# A nanobody on the helices of a phage connector protein

The surface this nanobody covers is mostly helical. It belongs to a phage gp6-like head-tail connector protein, and it mixes exposed hydrophobic side chains with charged and polar ones, with a loop region alongside.

Target sequence: MATTADQVLSDIKSYLHITWQDENTDKNLTGFINRGMARLQKTAGASLDFTVEDLPRELLFDYVRYANSQALEMFEKNFESELVSLHIEYQANSVDNSGGETTP

Starting nanobody: EVQLVESGGGLVQPGGSLTLSCAASGFAVSTSITAWYRQAPGKKRELVAAIVGTGFTAYMDSVKGRFTISRDNAKNSVYLQMNSLRAEDTAVYYCARIDLPDYISRSWGQGTLVTVSS

Predicted structure:
């Protein structure tokens, strides 16, 4: 089964140095986690396990860090190398790109 | 208009080397993700190597250590140096830009055939 946000929420709060309990904070972070997992799985073209200490988890944590700092528009640019690595590593589970057009 | 033109394919013996070239226009390779894909008959097209605008390079596992992607920003061109070629590397090689944010390649060259055979 796919990773759920509650499997990583506590670790992400530690990563962000969030030491307080606040229901709205948890709700906002959960939203960022869900969007981040969806975004990264789209890049990979495959389901990812965000509970393993590997590139998908590293990227998710930084996605949430950028989203929480209202800087998400910079995430794609700043992590382009890691996202390309994710894409090429998981291509075996991808469907062919739509159309494959080579028209001028 | 985005165009990519591949060249440098040919027939080579196992263990041999080839350099593929990709001349790009309509976009800057210096600020884009440019990649080489290959497709053998009856197989899915697969991403071989990519170079990011910052110069970072990534490779599929089976070509690591044998292939090197590079670029020349002044010529707006991307290259694939292929060494220690094997029969399994036989394919049509395509140069493409990987479009962000969806990581789909919509602009492809016509391809250049690489045949590795005795």
């Amino acid at each position: 089964m796919a990773t759920t946000a509650d499997q990583v929420l506590s670790d992400i709060k530690s990563y962000l140095h969030i030491t307080w309990q606040d229901e709205n904070t948890d709700k906002n972070l959960t939203g960022f986690i869900n969007r981040g997992m969806a975004r990264l799985q789209k890049t990979a073209g495959a389901s990812l396990d965000f509970t393993v200490e590997d590139l998908p988890r590293e990227l998710l944590f930084d996605y949430v860090r950028y989203a929480n700092s209202q800087a998400l528009e910079m995430f794609e640019k700043n992590f382009e190398s890691e996202l390309v690595s994710l894409h090429i590593e998981y291509q075996a589970n991808s469907v062919d790109n739509s159309g494959g057009e080579t028209t001028p | 208009e985005v165009q990519l033109v591949e060249s440098g394919g040919g027939l080579v013996q196992p263990g041999g080397s080839l350099t593929l070239s990709c001349a790009a226009s309509g976009f800057a390779v210096s600020t884009s993700i440019t990649a080489w894909y290959r497709q053998a008959p009856g197989k899915k097209r697969e991403l071989v190597a990519a170079i990011v605008g910052t110069g970072f390079t990534a490779y599929m596992d089976s070509v690591k250590g044998r292939f090197t992607i590079s670029r020349d920003n002044a010529k707006n061109s991307v290259y694939l140096q292929m060494n220690s070629l094997r029969a399994e590397d036989t394919a049509v090689y395509y140069c493409a830009r990987i479009d962000l944010p969806d990581y789909i390649s919509r602009s492809w060259g016509q391809g250049t055939l690489v045949t590795v055979s005795s």

At the start, the binder's CDR1 and CDR2 loops rest against target E80, S81 and V84, while CDR3 reaches target R39, T43, L83, V84 and H87. The framework meets target I88, Q91 and T102. Numbering is sequential along each chain and follows no antibody scheme.

All structures and binding effects here are computed, not measured. Each round makes one or two replacements in the running best and is compared with it.

## The CDR3 tyrosine and the CDR2 face

Round 1 changes Y to I at position 59 and Y to S at position 103. Bearing these replacements, the binder is predicted to bind about as strongly as before. Position 59, in CDR2, only grazes target I88 either way. In CDR3, Y103 lies against target T43, L83, V84 and H87, whereas the small serine just brushes R39 and T43. The binder resettles, its K44 hydrogen bonding to target S94 and its L100 meeting target E80, which may offset the lost ring. The start remains the running best.

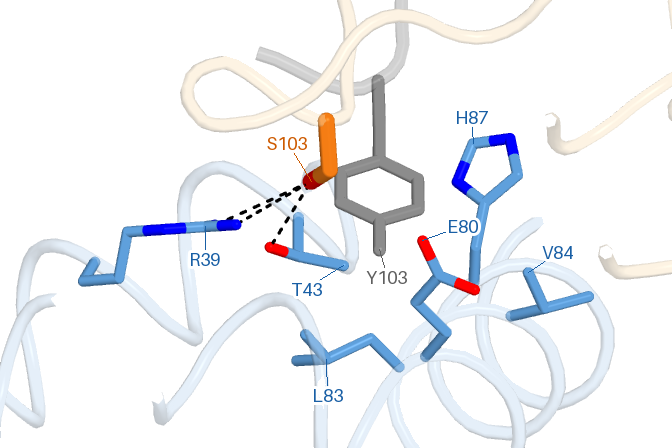
Y to S at position 103, with the old side chain gray, the new one orange, and target residues including T43, L83, V84 and H87 blue. Dashes in these pictures mark polar contacts in a single prediction; the description keeps to bonds found in a majority of the models.

Round 2 changes F to T at position 56, a replacement predicted to reduce affinity. This CDR2 phenylalanine rests on target S81, and the shorter, more polar threonine plausibly cannot cover the same surface. The variant cannot be placed reliably on the target, so its contacts are unknown. F56 stays.

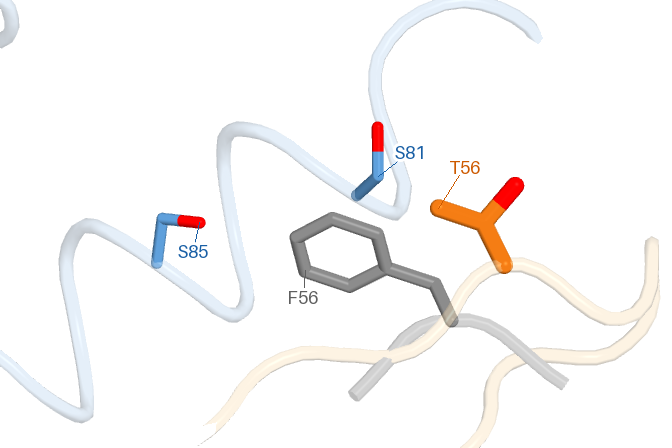
F to T at position 56, beside target S81 and S85.

In round 3, under Y to N at position 103, predicted binding is essentially unaffected. Asparagine keeps no consistent contact with the target, and the binder again changes position. The tyrosine is retained, but despite its broad contacts it seems dispensable in this design.

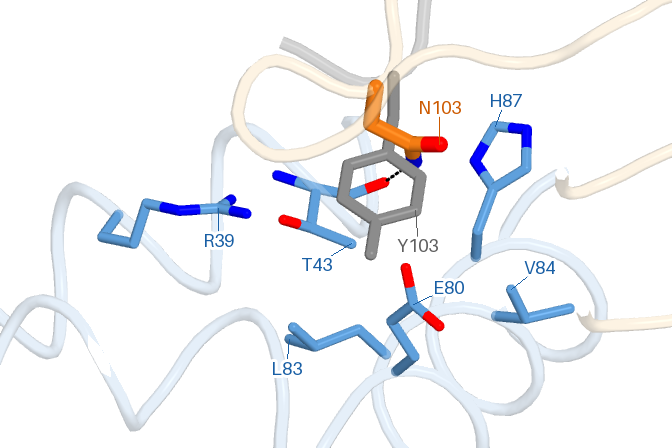
Y to N at position 103, near target T43, L83, V84 and H87.

Round 4 pairs A to T at position 58 with I to N at position 104. With both, the binder is expected to bind less tightly. A58 lightly touches target V84, S85 and I88, I104 has no stable partner, and the variant's placement is uncertain. Added polarity near a hydrophobic patch could be the cost, but neither replacement can be blamed alone. Both are dropped.

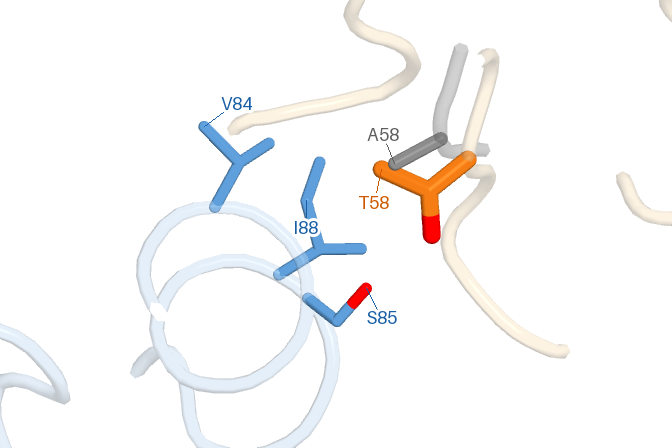
A to T at position 58, facing target V84, S85 and I88.

Round 5 evaluates V to L at position 52, and the modelled binder holds about as strongly as the running best. Leucine keeps valine's contacts with target E80 and V84 and adds S81. Elsewhere, binder K44 gains target S98 while binder I33 loses target V84. The trade looks even, and V52 stays.

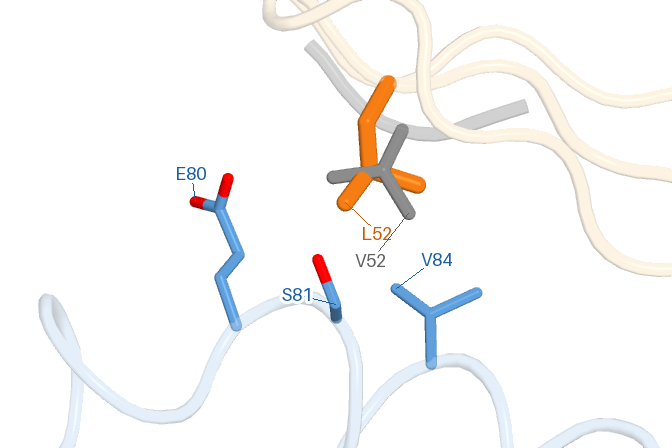
V to L at position 52, with target E80, S81 and V84.

## CDR3 against the helices

Round 6 changes P to G at position 101 and I to W at position 104. Carrying this pair, the binder is predicted to bind more strongly. Where isoleucine had no lasting contact, tryptophan sits against target T43, V84 and H87 and hydrogen bonds to H87, a fitting role for a broad ring with a polar NH. The backbone hydrogen bond at binder position 101 moves from target R39 to E76.

The binder also repositions. Its L100 now lies against target E80 and L83 and makes a backbone hydrogen bond to target R39, while its Y103 leaves target T43 and L83 and its V52 leaves target E80. Glycine's flexibility may help the tryptophan settle, though their effects cannot be separated. Both are carried forward.

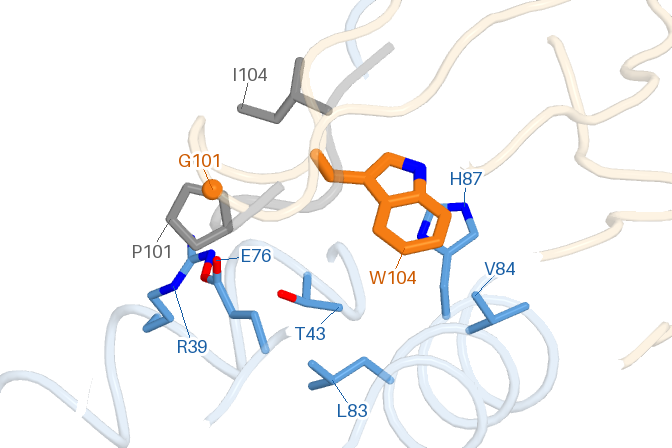
I to W at position 104 and P to G at position 101, with the old binder laid onto the new pose, near target R39, T43, E76, V84 and H87.

Round 7 combines V to K at position 52 with L to K at position 100, a pair computed to reduce affinity greatly. V52 contacts target V84, and L100 fits against target E76, E80 and L83. No dependable complex emerges for the variant. Charged groups probably suit these close-packed sites poorly, even with glutamates nearby, and neither lysine is kept.

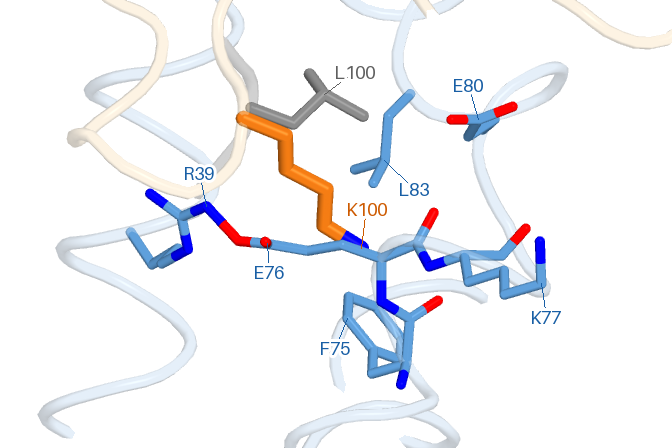
L to K at position 100, laid onto the earlier design's pose, near target E76, E80 and L83.

In round 8, under L to Y at position 100 and W to H at position 104, predicted binding is far worse. Tyrosine may be too bulky for leucine's place by target L83, and histidine may be too small to span target T43, V84 and H87. Without a trustworthy model of the complex, either or both could be responsible. The running best is unchanged.

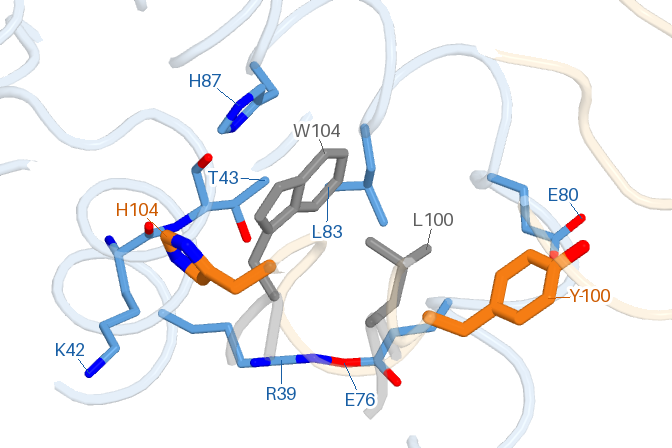
W to H at position 104 and L to Y at position 100, laid onto the earlier design's pose, near target T43, E80, L83 and H87.

## Either side of the helical patch

Round 9 changes A to F at position 58. With it, the binder is expected to hold about as tightly. Alanine only skims target V84 and I88, while the ring presses against both and S81. Binder K44 gains a hydrogen bond to target S94, and binder V52 regains target E80. However, the binder's I33, F56 and L100 lose their links to target V84, S81 and R39, respectively. Gains and losses appear to cancel, and the replacement is set aside.

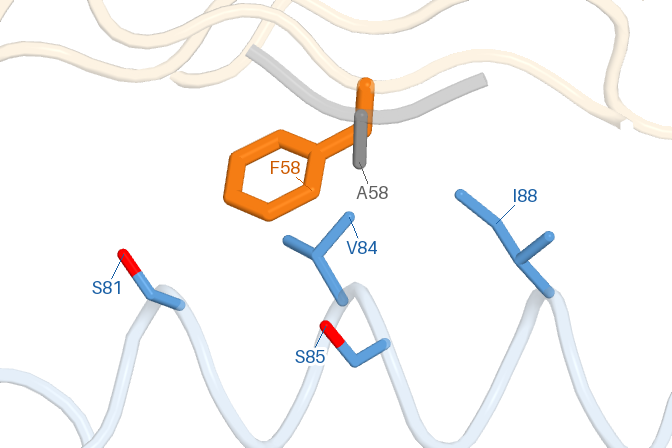
A to F at position 58, facing target S81, V84, S85 and I88.

Round 10 evaluates Y to R at position 103, and predicted binding roughly matches the running best. The tyrosine now lies against target R39 and K42, and arginine keeps only K42. Binder K44 and W108 pick up target S94 and E101, respectively, perhaps compensating. The position again looks tolerant, and Y103 stays.

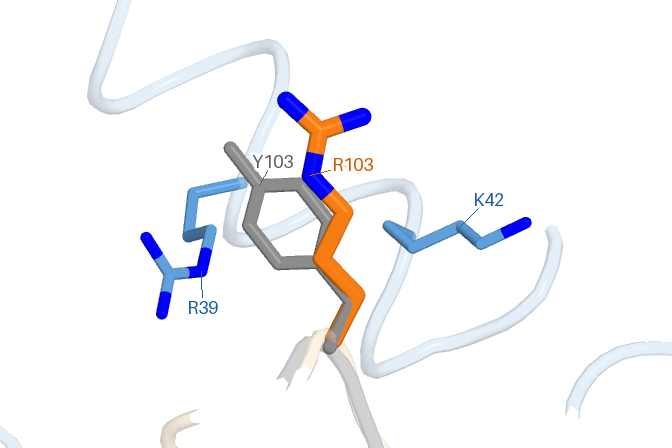
Y to R at position 103, beside target R39 and K42.

Round 11 changes A to L at position 58. Bearing this replacement, the binder is predicted to bind more strongly. Alanine's glancing contact gives way to firm packing against target S81, V84 and S85. Binder V52 meets target E80, the backbone of binder G53 hydrogen bonds to that glutamate, and binder K44 bonds to the backbone of target S94. Leucine seems to fill the space without displacing neighbours as phenylalanine does, and it joins the running best.

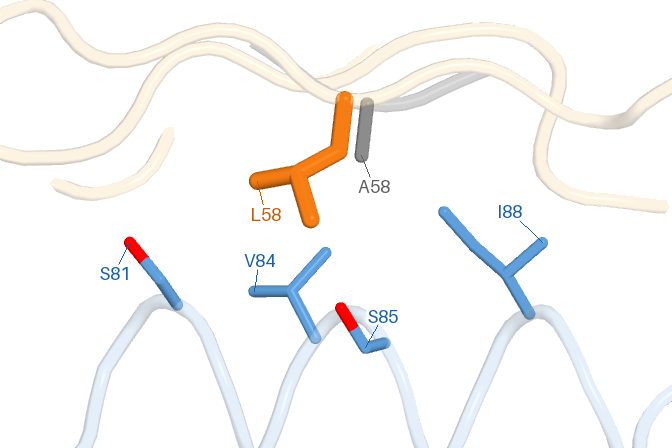
A to L at position 58, facing target S81, V84, S85 and I88.

## Around target E80 and the loop region

Round 12 changes L to K at position 100 alone, which is computed to lower affinity sharply. The variant has no reliable docking position. Leucine's fit against target L83, E76 and E80 probably depends on nonpolar surface, including the glutamates' carbon stems. Acidic neighbours do not necessarily call for a positive charge, and L100 stays.

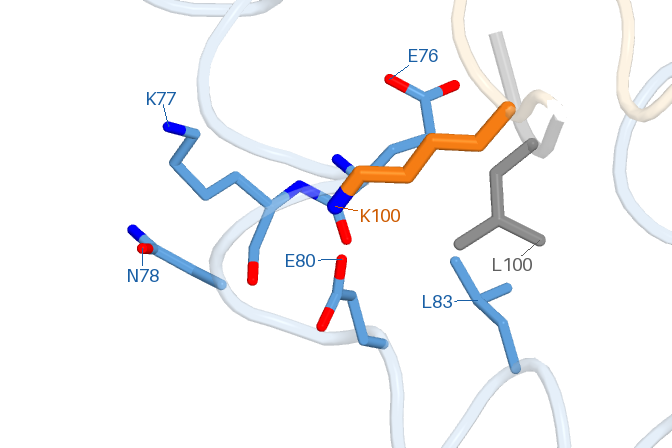
L to K at position 100, laid onto the earlier design's pose, beside target E76, K77, E80 and L83.

In round 13, under Y to H at position 59 and R to N at position 106, modelled binding is far worse. Y59 only brushes target I88, and R106 only skirts target H87, S98 and E101. These faint contacts do not explain so large a loss, and the variant cannot be placed with confidence. Both replacements are discarded.

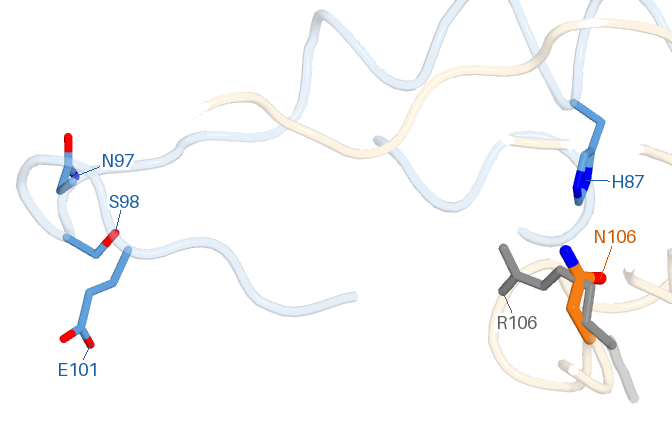
R to N at position 106, near target H87, S98 and E101.

Round 14 changes L to V at position 100. With valine, the binder is expected to bind far less tightly, and its bound position is unresolved. Valine is hydrophobic but shorter and branched nearer the backbone, so it may not reach across target E76, E80 and L83. Shape seems to matter as well as chemistry, and leucine is retained.

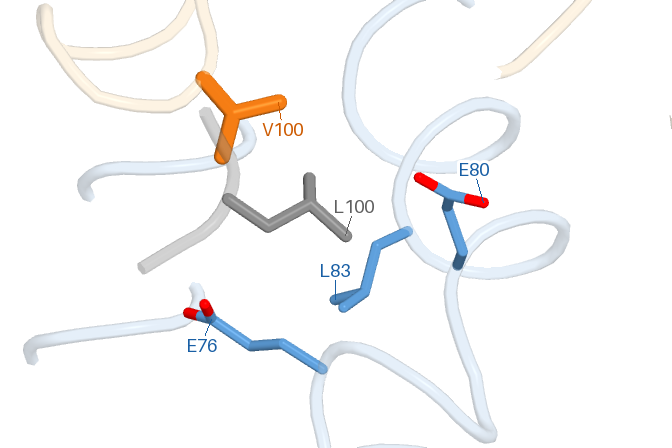
L to V at position 100, with target E76, E80 and L83.

Round 15 evaluates G to T at position 53 with R to A at position 106. This binder is predicted to bind more strongly than the running best. Threonine keeps glycine's backbone hydrogen bond to target E80 and adds a side-chain hydrogen bond and packing there. Alanine trades arginine's faint contacts for a light touch on target T102. Binder Y103 gains a backbone hydrogen bond to target T43, while binder Y37 loses its bond to target H87. The extra hold on target E80 is a plausible cause, but neither replacement is tested alone. Both are carried forward.

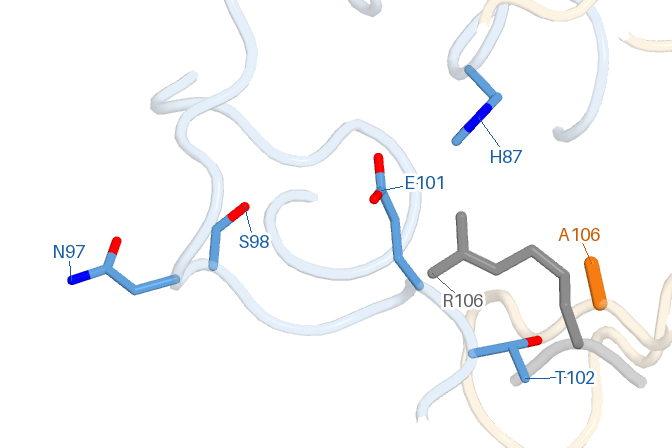
R to A at position 106, near target H87, S98, E101 and T102.

Round 16 changes S to L at position 107. Bearing it, the binder has about the same predicted strength. Serine and leucine both just reach target T102, and new contacts from binder W108 to target G100 and E101 bring no evident benefit. S107 stays.

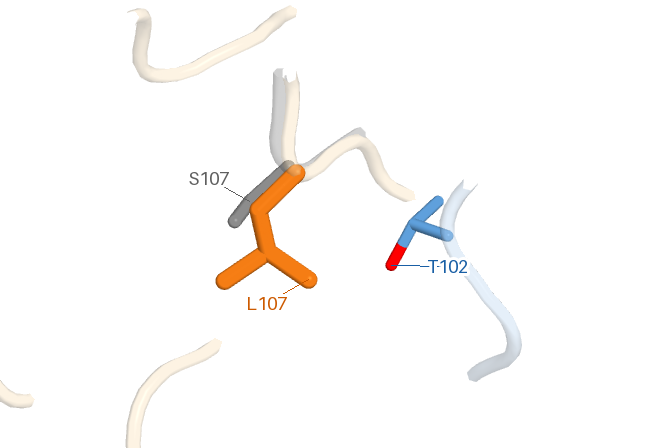
S to L at position 107, beside target T102.

## The whole interface

The overall best is the round 15 design, predicted to bind far better than the start. It carries G to T at position 53, A to L at position 58, P to G at position 101, I to W at position 104 and R to A at position 106.

Final nanobody: EVQLVESGGGLVQPGGSLTLSCAASGFAVSTSITAWYRQAPGKKRELVAAIVTTGFTLYMDSVKGRFTISRDNAKNSVYLQMNSLRAEDTAVYYCARIDLGDYWSASWGQGTLVTVSS

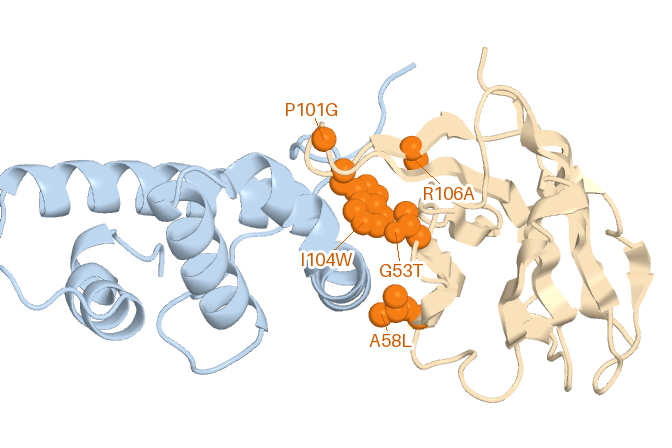
The final complex, with the target pale blue, the binder pale orange and side chains that differ from the start as orange spheres.

The predictions favor well-fitted hydrophobic side chains on this target's helices. In CDR3, that means leucine at position 100 against target E76, E80 and L83, and tryptophan at 104, paired with glycine at 101, against target T43, V84 and H87. In CDR2, they favor phenylalanine at 56 on target S81 and leucine at 58 across target S81, V84 and S85. Threonine at 53, tested with alanine at 106, supplies hydrogen bonds to target E80.

Binder position 103 tolerates varied side chains, and extra contact with the target's loop region shows no clear benefit by itself. The changes to avoid are lysine or valine at position 100 and threonine in place of the ring at 56. Smaller polar residues at 104 also deserve caution, though they appear only alongside other replacements.